# Nanobody Recognition of a Bacterial MaoC Family Dehydratase

## The target and its binding site

The target is a bacterial dehydratase of the MaoC family, represented by a sequence that may be a single domain of the protein. The site lies across a group of β-strands and their adjoining loops, where nonpolar side chains are interspersed with polar and acidic ones. All structures and binding effects described here are computed predictions, not experimental findings.

Target sequence: MSENTPKTFADIDIGDDIGPVIQTVTSEIVQHYADVVRIGDRRFIDPGVAREKGFTQPIVPGPLSATLLSKLLIDHFPGWRLQTFQVSFRTPVRHGDTLNFWGNVTEKSGDEATHTAAIHCDVIVENQTGDRVIVGTATLGPRGQVSQ

Starting nanobody: QVQLQESGGGLVQPGGSLRLSCAASGFTSNIFSMGWFRQAPGKEREFVAASYLGSGVTNYADSVKGRFTISTDNAKNTVYLQMNSLNSGDTAVYYCAARVYTLGGRRYPSGRTYWGQGTQVTVSS

Modelled complex:
Amino acid sequence: MSENTPKTFADIDIGDDIGPVIQTVTSEIVQHYADVVRIGDRRFIDPGVAREKGFTQPIVPGPLSATLLSKLLIDHFPGWRLQTFQVSFRTPVRHGDTLNFWGNVTEKSGDEATHTAAIHCDVIVENQTGDRVIVGTATLGPRGQVSQ
Amino acid sequence: QVQLQESGGGLVQPGGSLRLSCAASGFTSNIFSMGWFRQAPGKEREFVAASYLGSGVTNYADSVKGRFTISTDNAKNTVYLQMNSLNSGDTAVYYCAARVYTLGGRRYPSGRTYWGQGTQVTVSS
Repeated sequence: MSENTPKTFADIDIGDDIGPVIQTVTSEIVQHYADVVRIGDRRFIDPGVAREKGFTQPIVPGPLSATLLSKLLIDHFPGWRLQTFQVSFRTPVRHGDTLNFWGNVTEKSGDEATHTAAIHCDVIVENQTGDRVIVGTATLGPRGQVSQ
Repeated sequence: QVQLQESGGGLVQPGGSLRLSCAASGFTSNIFSMGWFRQAPGKEREFVAASYLGSGVTNYADSVKGRFTISTDNAKNTVYLQMNSLNSGDTAVYYCAARVYTLGGRRYPSGRTYWGQGTQVTVSS
């Protein structure tokens, strides 16, 4: 049994759940991300700098949280690629927060015969207290299909 | 009817231990996470601990890390809070919380938190 088998357009239904995926965003994870993308803004890794900038503790960079959310979609739809991804950041994420990444399929459009197939999703991220961290929408198309 | 039933509260000396339980019943949707919040007199309700039932992931407030342990019996939809090394700052009404997402056939994800009625924990010499 392979969990990486591509989903077909016909197999995907409106109302399908995506996730949930749970991840605690530790200081170690943030440090690794900061090293990889070479962040110069130390408010994300240094408590003293974060306090100087008006935060009580270091926060997780928004792009890290958004990247983790996009990974939810990519992992859920093997054989598909992310076409659009639009998010709004709500509650800041602190080091050590546990995030819940969740979504659902809201619409299917186009068809495979005309190479216009698209899956539309709503997505959310919440922290351990139920606060919304990210709300957003996305579209996906099959790999090798060009956008209209 | 949806119910969250807390038990295990009481009076304890500083340095002592208590174990809280919260049993969930009447839920028709899967419970995503269960956890504990507390409220001391004149204070805002604050997060204590959470457990995500599917993954087993847990999270704790900084003030209780290393002293409190949350655990679950997923088959019974029950969450426990083992509270060790208690001090006067832990005195509060402890509330069980369950978070449910409405799934399947719906256009949008929708989450809801259900609350228990609370159980008193008093730490007093």

Residues are numbered sequentially along each chain, without an antibody numbering scheme. Each variant is made from, and compared with, the best design so far, called the template.

In the starting complex, F32 of CDR1 rests against target P20, I22 and N100. In CDR2, Y52 lies against target I22, T98 and Q128, while N59 hydrogen-bonds to target T98 and the backbone of G96. Framework residue F47 covers target Q128 and T129. CDR3 extends over target W102 and I124, and its R99 forms a salt bridge with target E126.

## CDR2 and CDR3 against the target strands

Grafting Y52W/Y108I onto the starting design is predicted to improve its grip on the target. W52 meets the same target residues as the tyrosine, I22, T98 and Q128, with a broader ring. In CDR3, I108 keeps the contact with target D122 and adds I124, a natural partner for an aliphatic side chain. Binder Y101 loses its hydrogen bond to target E126, and binder P109 leaves target G103. Better nonpolar packing may outweigh these losses, although neither mutation can be credited separately. This variant becomes the template.

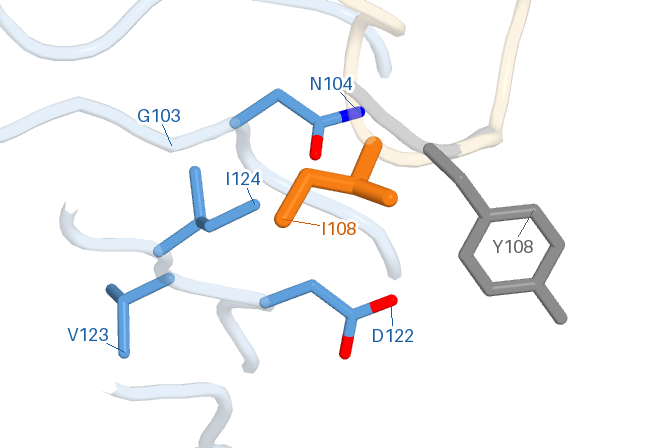
Y108I near target D122 and I124, with the old side chain in gray, the new one in orange and target residues in blue. Each close-up shows one of several predicted models, with close polar atoms joined by dashes; only those that persist from model to model count as bonds in the text.

G111R, in CDR3, appears to impair predicted binding severely. The glycine has no steady contact, whereas the arginine lies against target W102 and forms a salt bridge with E126. However, the pose shifts, binder R99 loses its own bridge to E126, and framework F37 parts from target T129. The new arginine seems to compete for an acid that already has a partner, so the added ion pair merely replaces another. G111 is retained.

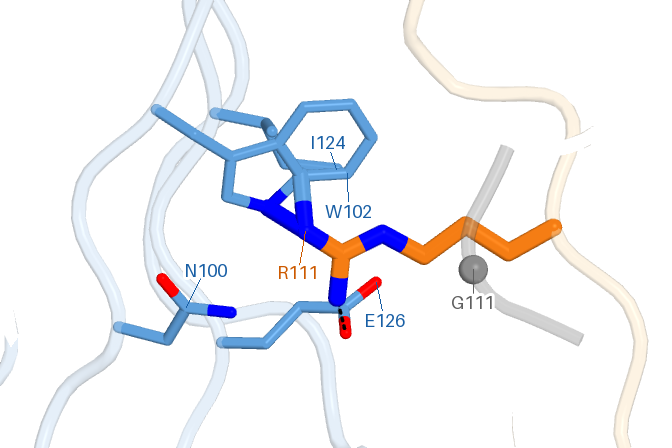
G111R beside target N100, W102, I124 and E126.

## Position 99 and the surrounding interface

F32Y/R99K/L103F, spanning CDR1 and CDR3, strongly disfavors binding in the model. In the template, F32 contacts target N100, R99 pairs with E126, and L103 grazes D17. The variant cannot be placed reliably, so its contacts are unknown. Lysine preserves the charge of arginine but not its flat, multiply hydrogen-bonding head; this may matter, as may the added bulk at the other two positions. None of the mutations is kept.

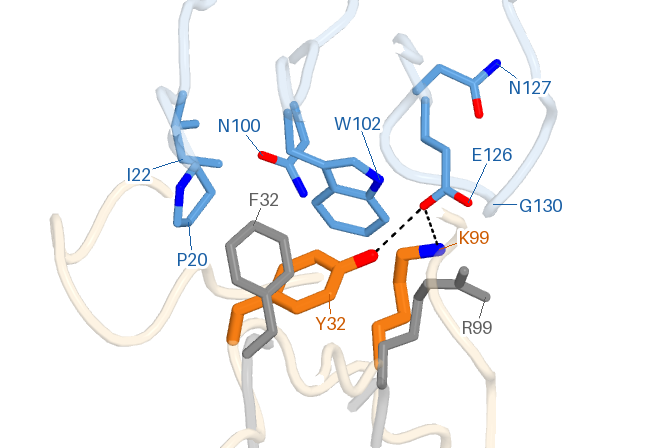
R99K and F32Y with target residues including P20, N100, W102 and E126.

Introducing W52V/L103K is predicted to loosen the template's grip greatly, and no dependable pose emerges. Valine is probably too small to span target I22, T98 and Q128 as the tryptophan does. A lysine at binder position 103 could in principle pair with target D17, but no such benefit is evident. The two effects cannot be separated, and the template stands.

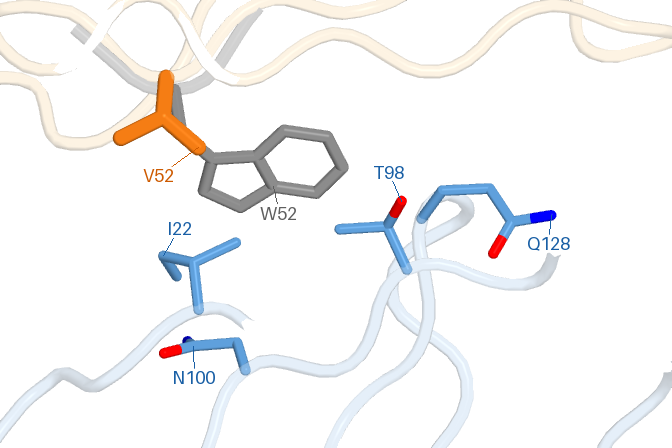
W52V near target I22, T98, N100 and Q128, with the variant laid onto the earlier design's pose.

N59G/R99M/Y101T appears to impair computed binding drastically, again leaving the binder's placement uncertain. Glycine removes the amide that bonds to target G96 and T98, methionine removes the charge facing E126, and threonine replaces a ring that rests on P20 and W102. With so much altered at once, the loss cannot be assigned to one position, and the variant is discarded.

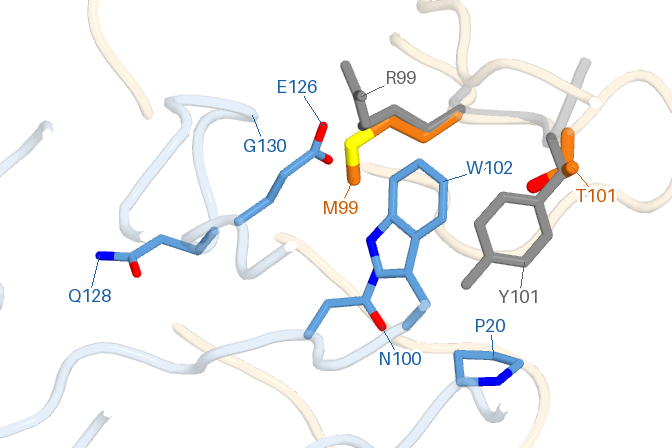
Y101T and R99M near target P20, W102 and E126, with the variant laid onto the earlier design's pose.

R112Y, within CDR3, strongly disfavors predicted binding. R112 makes no steady contact with the target, yet its replacement leaves no credible complex. The contacts do not explain this result, and the template keeps its arginine.

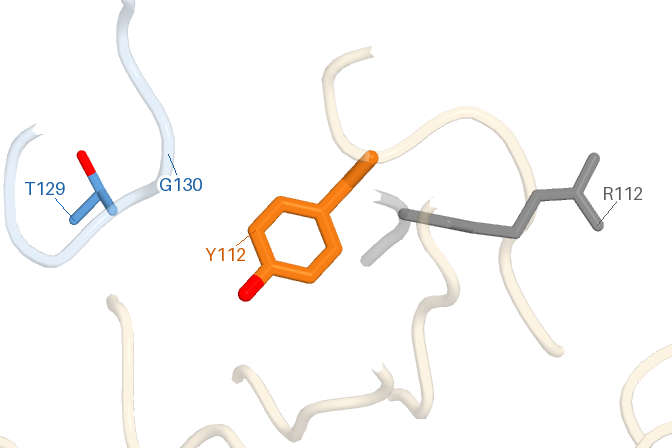
R112Y beside target T129 and G130.

Placing R99Y on the template is expected to weaken its hold substantially, and the model finds no settled arrangement. Tyrosine can donate a hydrogen bond, but it is uncharged and more rigid than arginine. Because this mutation stands alone, it shows that this template is sensitive to position 99, plausibly through the lost salt bridge to target E126 or a poor fit of the ring. R99 stays.

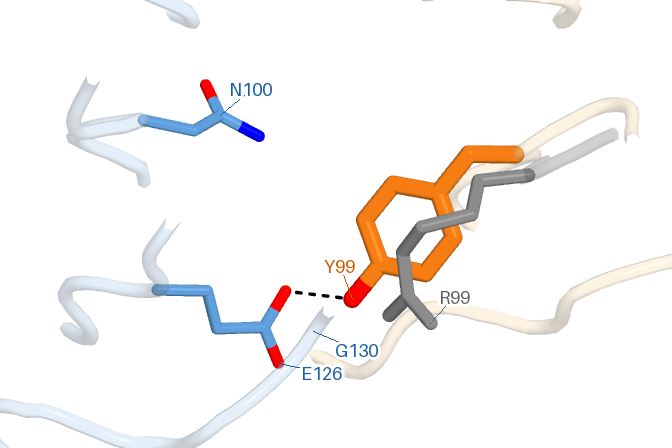
R99Y near target N100, E126 and G130.

## The target's 128–130 loop and the flanks of the site

G56D/T102L/R112Y appears to improve predicted binding. Neither binder position 56, in CDR2, nor 102, in CDR3, touches the target steadily before or after mutation. Y112, however, hydrogen-bonds to the backbone of target Q128 and lies over T129 and G130, where the absence of a side chain leaves room for a ring. The pose shifts: binder W52 reaches target N100, V57 reaches T98, and R99 bonds to the backbone of N127, while F37 leaves T129.

Since R112Y alone was strongly unfavorable on the same template, the gain depends on one or both accompanying mutations, perhaps through their effect on loop conformation. All three enter the template.

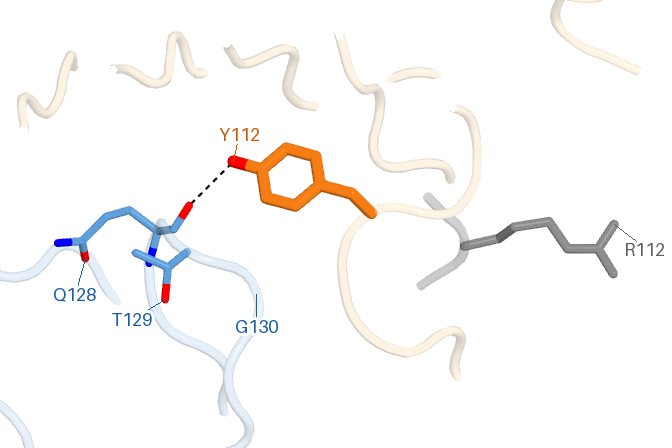
R112Y against target Q128, T129 and G130, with the old binder laid onto the new pose.

F32V, in CDR1, disfavors binding in the model. The phenylalanine only brushes target N100, and valine makes similarly faint contact with P20 and N100. Elsewhere, binder P109 loses its packing against target W102. The larger side chain may help support CDR3, a role its sparse target contacts would not reveal. F32 is retained.

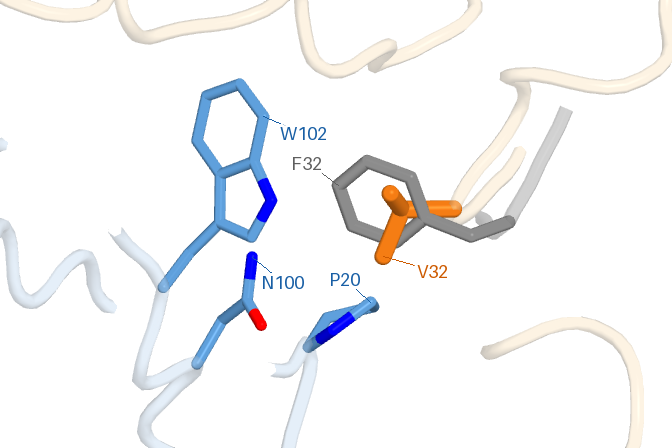
F32V near target P20, N100 and W102.

Grafting V57I onto the template leaves its predicted grip essentially unchanged. Both of these β-branched CDR2 side chains rest on target I22 and T98, and the extra carbon finds no new partner. The template keeps valine.

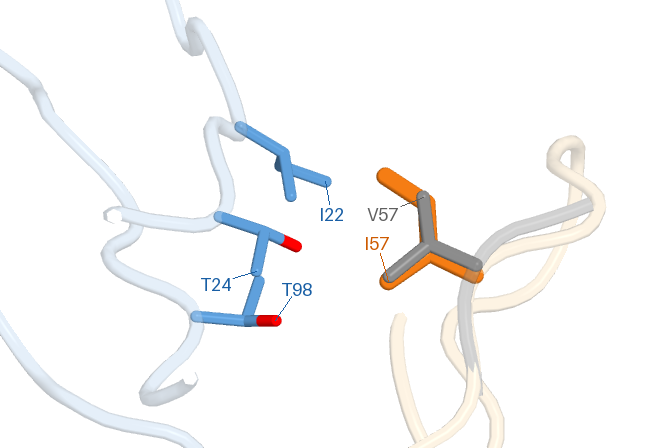
V57I beside target I22, T24 and T98.

R99K/S110K appears to impair modelled binding severely, with no trustworthy pose remaining. In the template, R99 engages both target E126 and the backbone of N127, while binder S110 lies at the edge of contact with E126. Lysine may not reproduce the arginine's geometry, and a second lysine could crowd the same acid or be repelled by target R132. These explanations remain unresolved, and neither mutation is adopted.

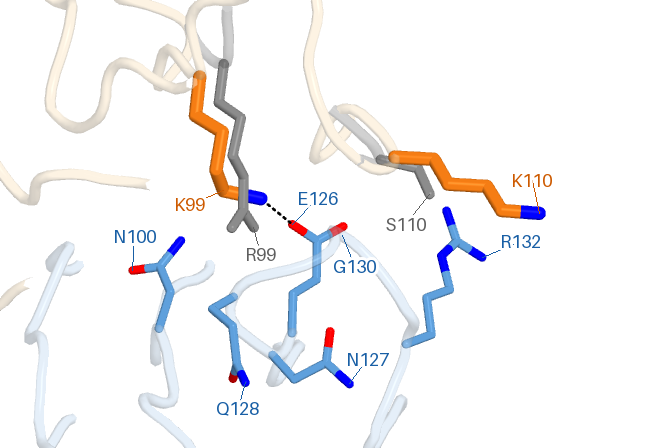
R99K and S110K with target residues including E126, N127 and R132.

## The surface around target P20 and I22

F32I/Y101H has a roughly neutral influence on predicted binding. I32 grazes target P20 and N100, much as valine did. H101 keeps the tyrosine's contact with target P20 and adds D17 and W102, a mixed surface suited to a polar ring. Either both changes are tolerated or one offsets the other. The template is unchanged.

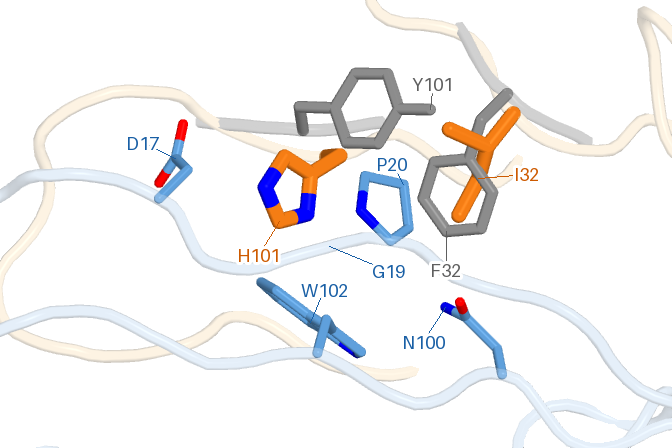
Y101H and F32I near target D17, G19, P20, N100 and W102.

Adding S55H to CDR2 is predicted to leave the grip about the same. Histidine lies against target I22, which serine scarcely reaches, but binder V57 loses its contact with that residue. One contact seems simply to replace another, and S55 is kept.

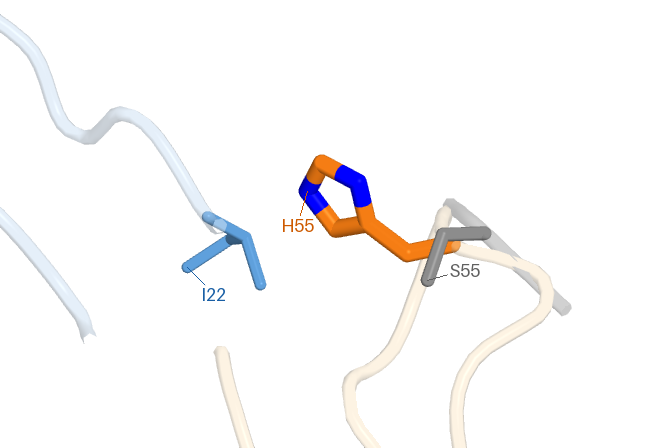
S55H beside target I22.

F32L/W52F/R99M appears to have little effect on computed binding. L32 packs against target P20 and N100, while F52 retains I22, T98 and Q128 but gives up N100. M99 cannot form the salt bridge and only skims target E126, N127 and G130. Meanwhile, binder N59 gains packing on target T98 and a hydrogen bond to Q128, and the backbone of binder G104 bonds to target D17. The salt bridge is therefore dispensable in this setting, perhaps because the other contacts compensate. The variant is not carried forward.

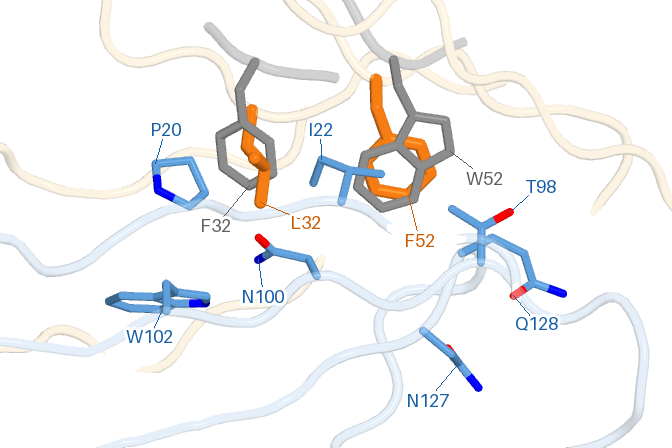
W52F and F32L with target residues including P20, I22, T98, N100 and Q128.

L53P, within CDR2, favors binding in the model. Neither leucine nor proline contacts the target steadily, but neighboring W52 gains a hydrogen bond to target N100. Binder F32 also settles onto target P20 and F37 returns to T129, while V57 leaves T98. Proline restricts the backbone and may hold CDR2 in a shape that presents the tryptophan better. This variant becomes the template.

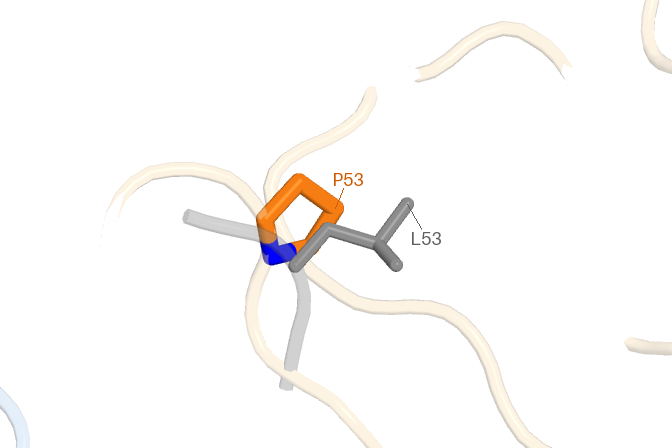
L53P, with no target residue close enough to be drawn.

Grafting S33A/V57I onto this template leaves its expected grip much as before. CDR1 position 33 makes no steady contact in either form, and I57 rests on target I22 as valine does. Binder F32 gains target I22 and N100, and R99 gains W102. Conversely, R99 loses its bond to the target N127 backbone, and binder Y101 and L102 disengage from target D17. The changes seem to balance, and the template is retained.

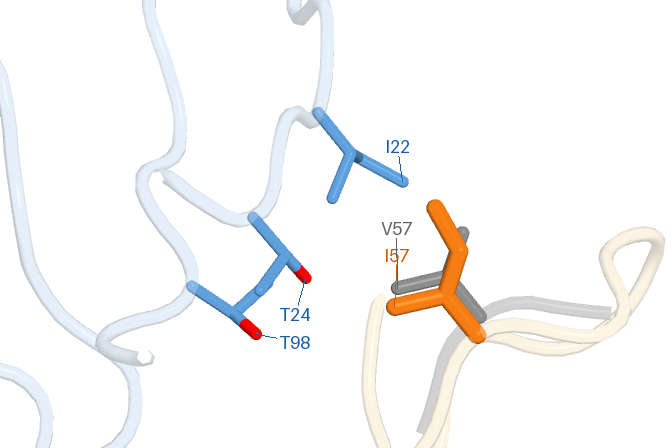
V57I near target I22, T24 and T98.

## What the target requires of a binder

The best design carries Y52W/L53P/G56D/T102L/Y108I/R112Y. It is predicted to bind far better than the starting nanobody, although its modelled interface is only moderately certain.

Final nanobody: QVQLQESGGGLVQPGGSLRLSCAASGFTSNIFSMGWFRQAPGKEREFVAASWPGSDVTNYADSVKGRFTISTDNAKNTVYLQMNSLNSGDTAVYYCAARVYLLGGRRIPSGYTYWGQGTQVTVSS

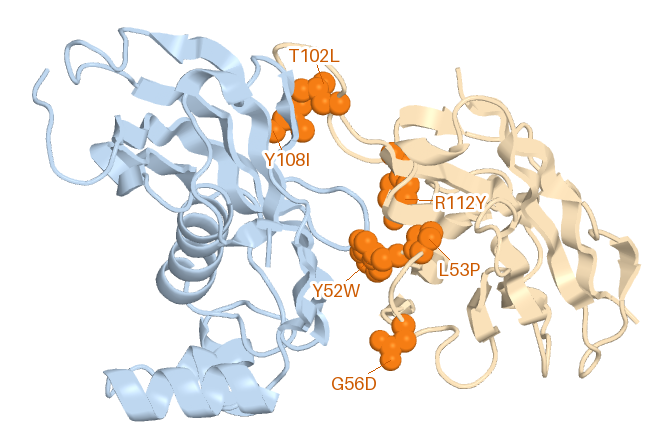
The whole final complex, with the target in pale blue, the binder in pale orange and side chains that differ from the start as orange spheres.

The predictions favor an aromatic residue at binder position 52, spanning target I22, T98 and Q128. Tryptophan can also bond to target N100, and proline at binder position 53 is favored beside it. Binder N59 supplies polar contacts to target G96 and T98, while framework F37 and F47 cover T129. Binder position 57 accepts valine or isoleucine. Position 32 favors phenylalanine over valine, with leucine and isoleucine tolerated in combinations.

In CDR3, the favored design places nonpolar I108 and P109 on target W102, with I108 also reaching I124, and a ring at position 101 against target P20. Y112 caps target residues 128–130, but its predicted benefit appears only together with G56D/T102L. Arginine is the best-supported choice at binder position 99, opposite target E126, although methionine is tolerated in one combination. The CDR3 backbone adds hydrogen bonds to target G15, D17, E126 and R132.

The predictions argue against tyrosine at binder position 99 and arginine in place of G111. More tentatively, since these changes occur only alongside others, they discourage lysine at 99 or 110, a small residue at 52, and removal of the N59 side chain.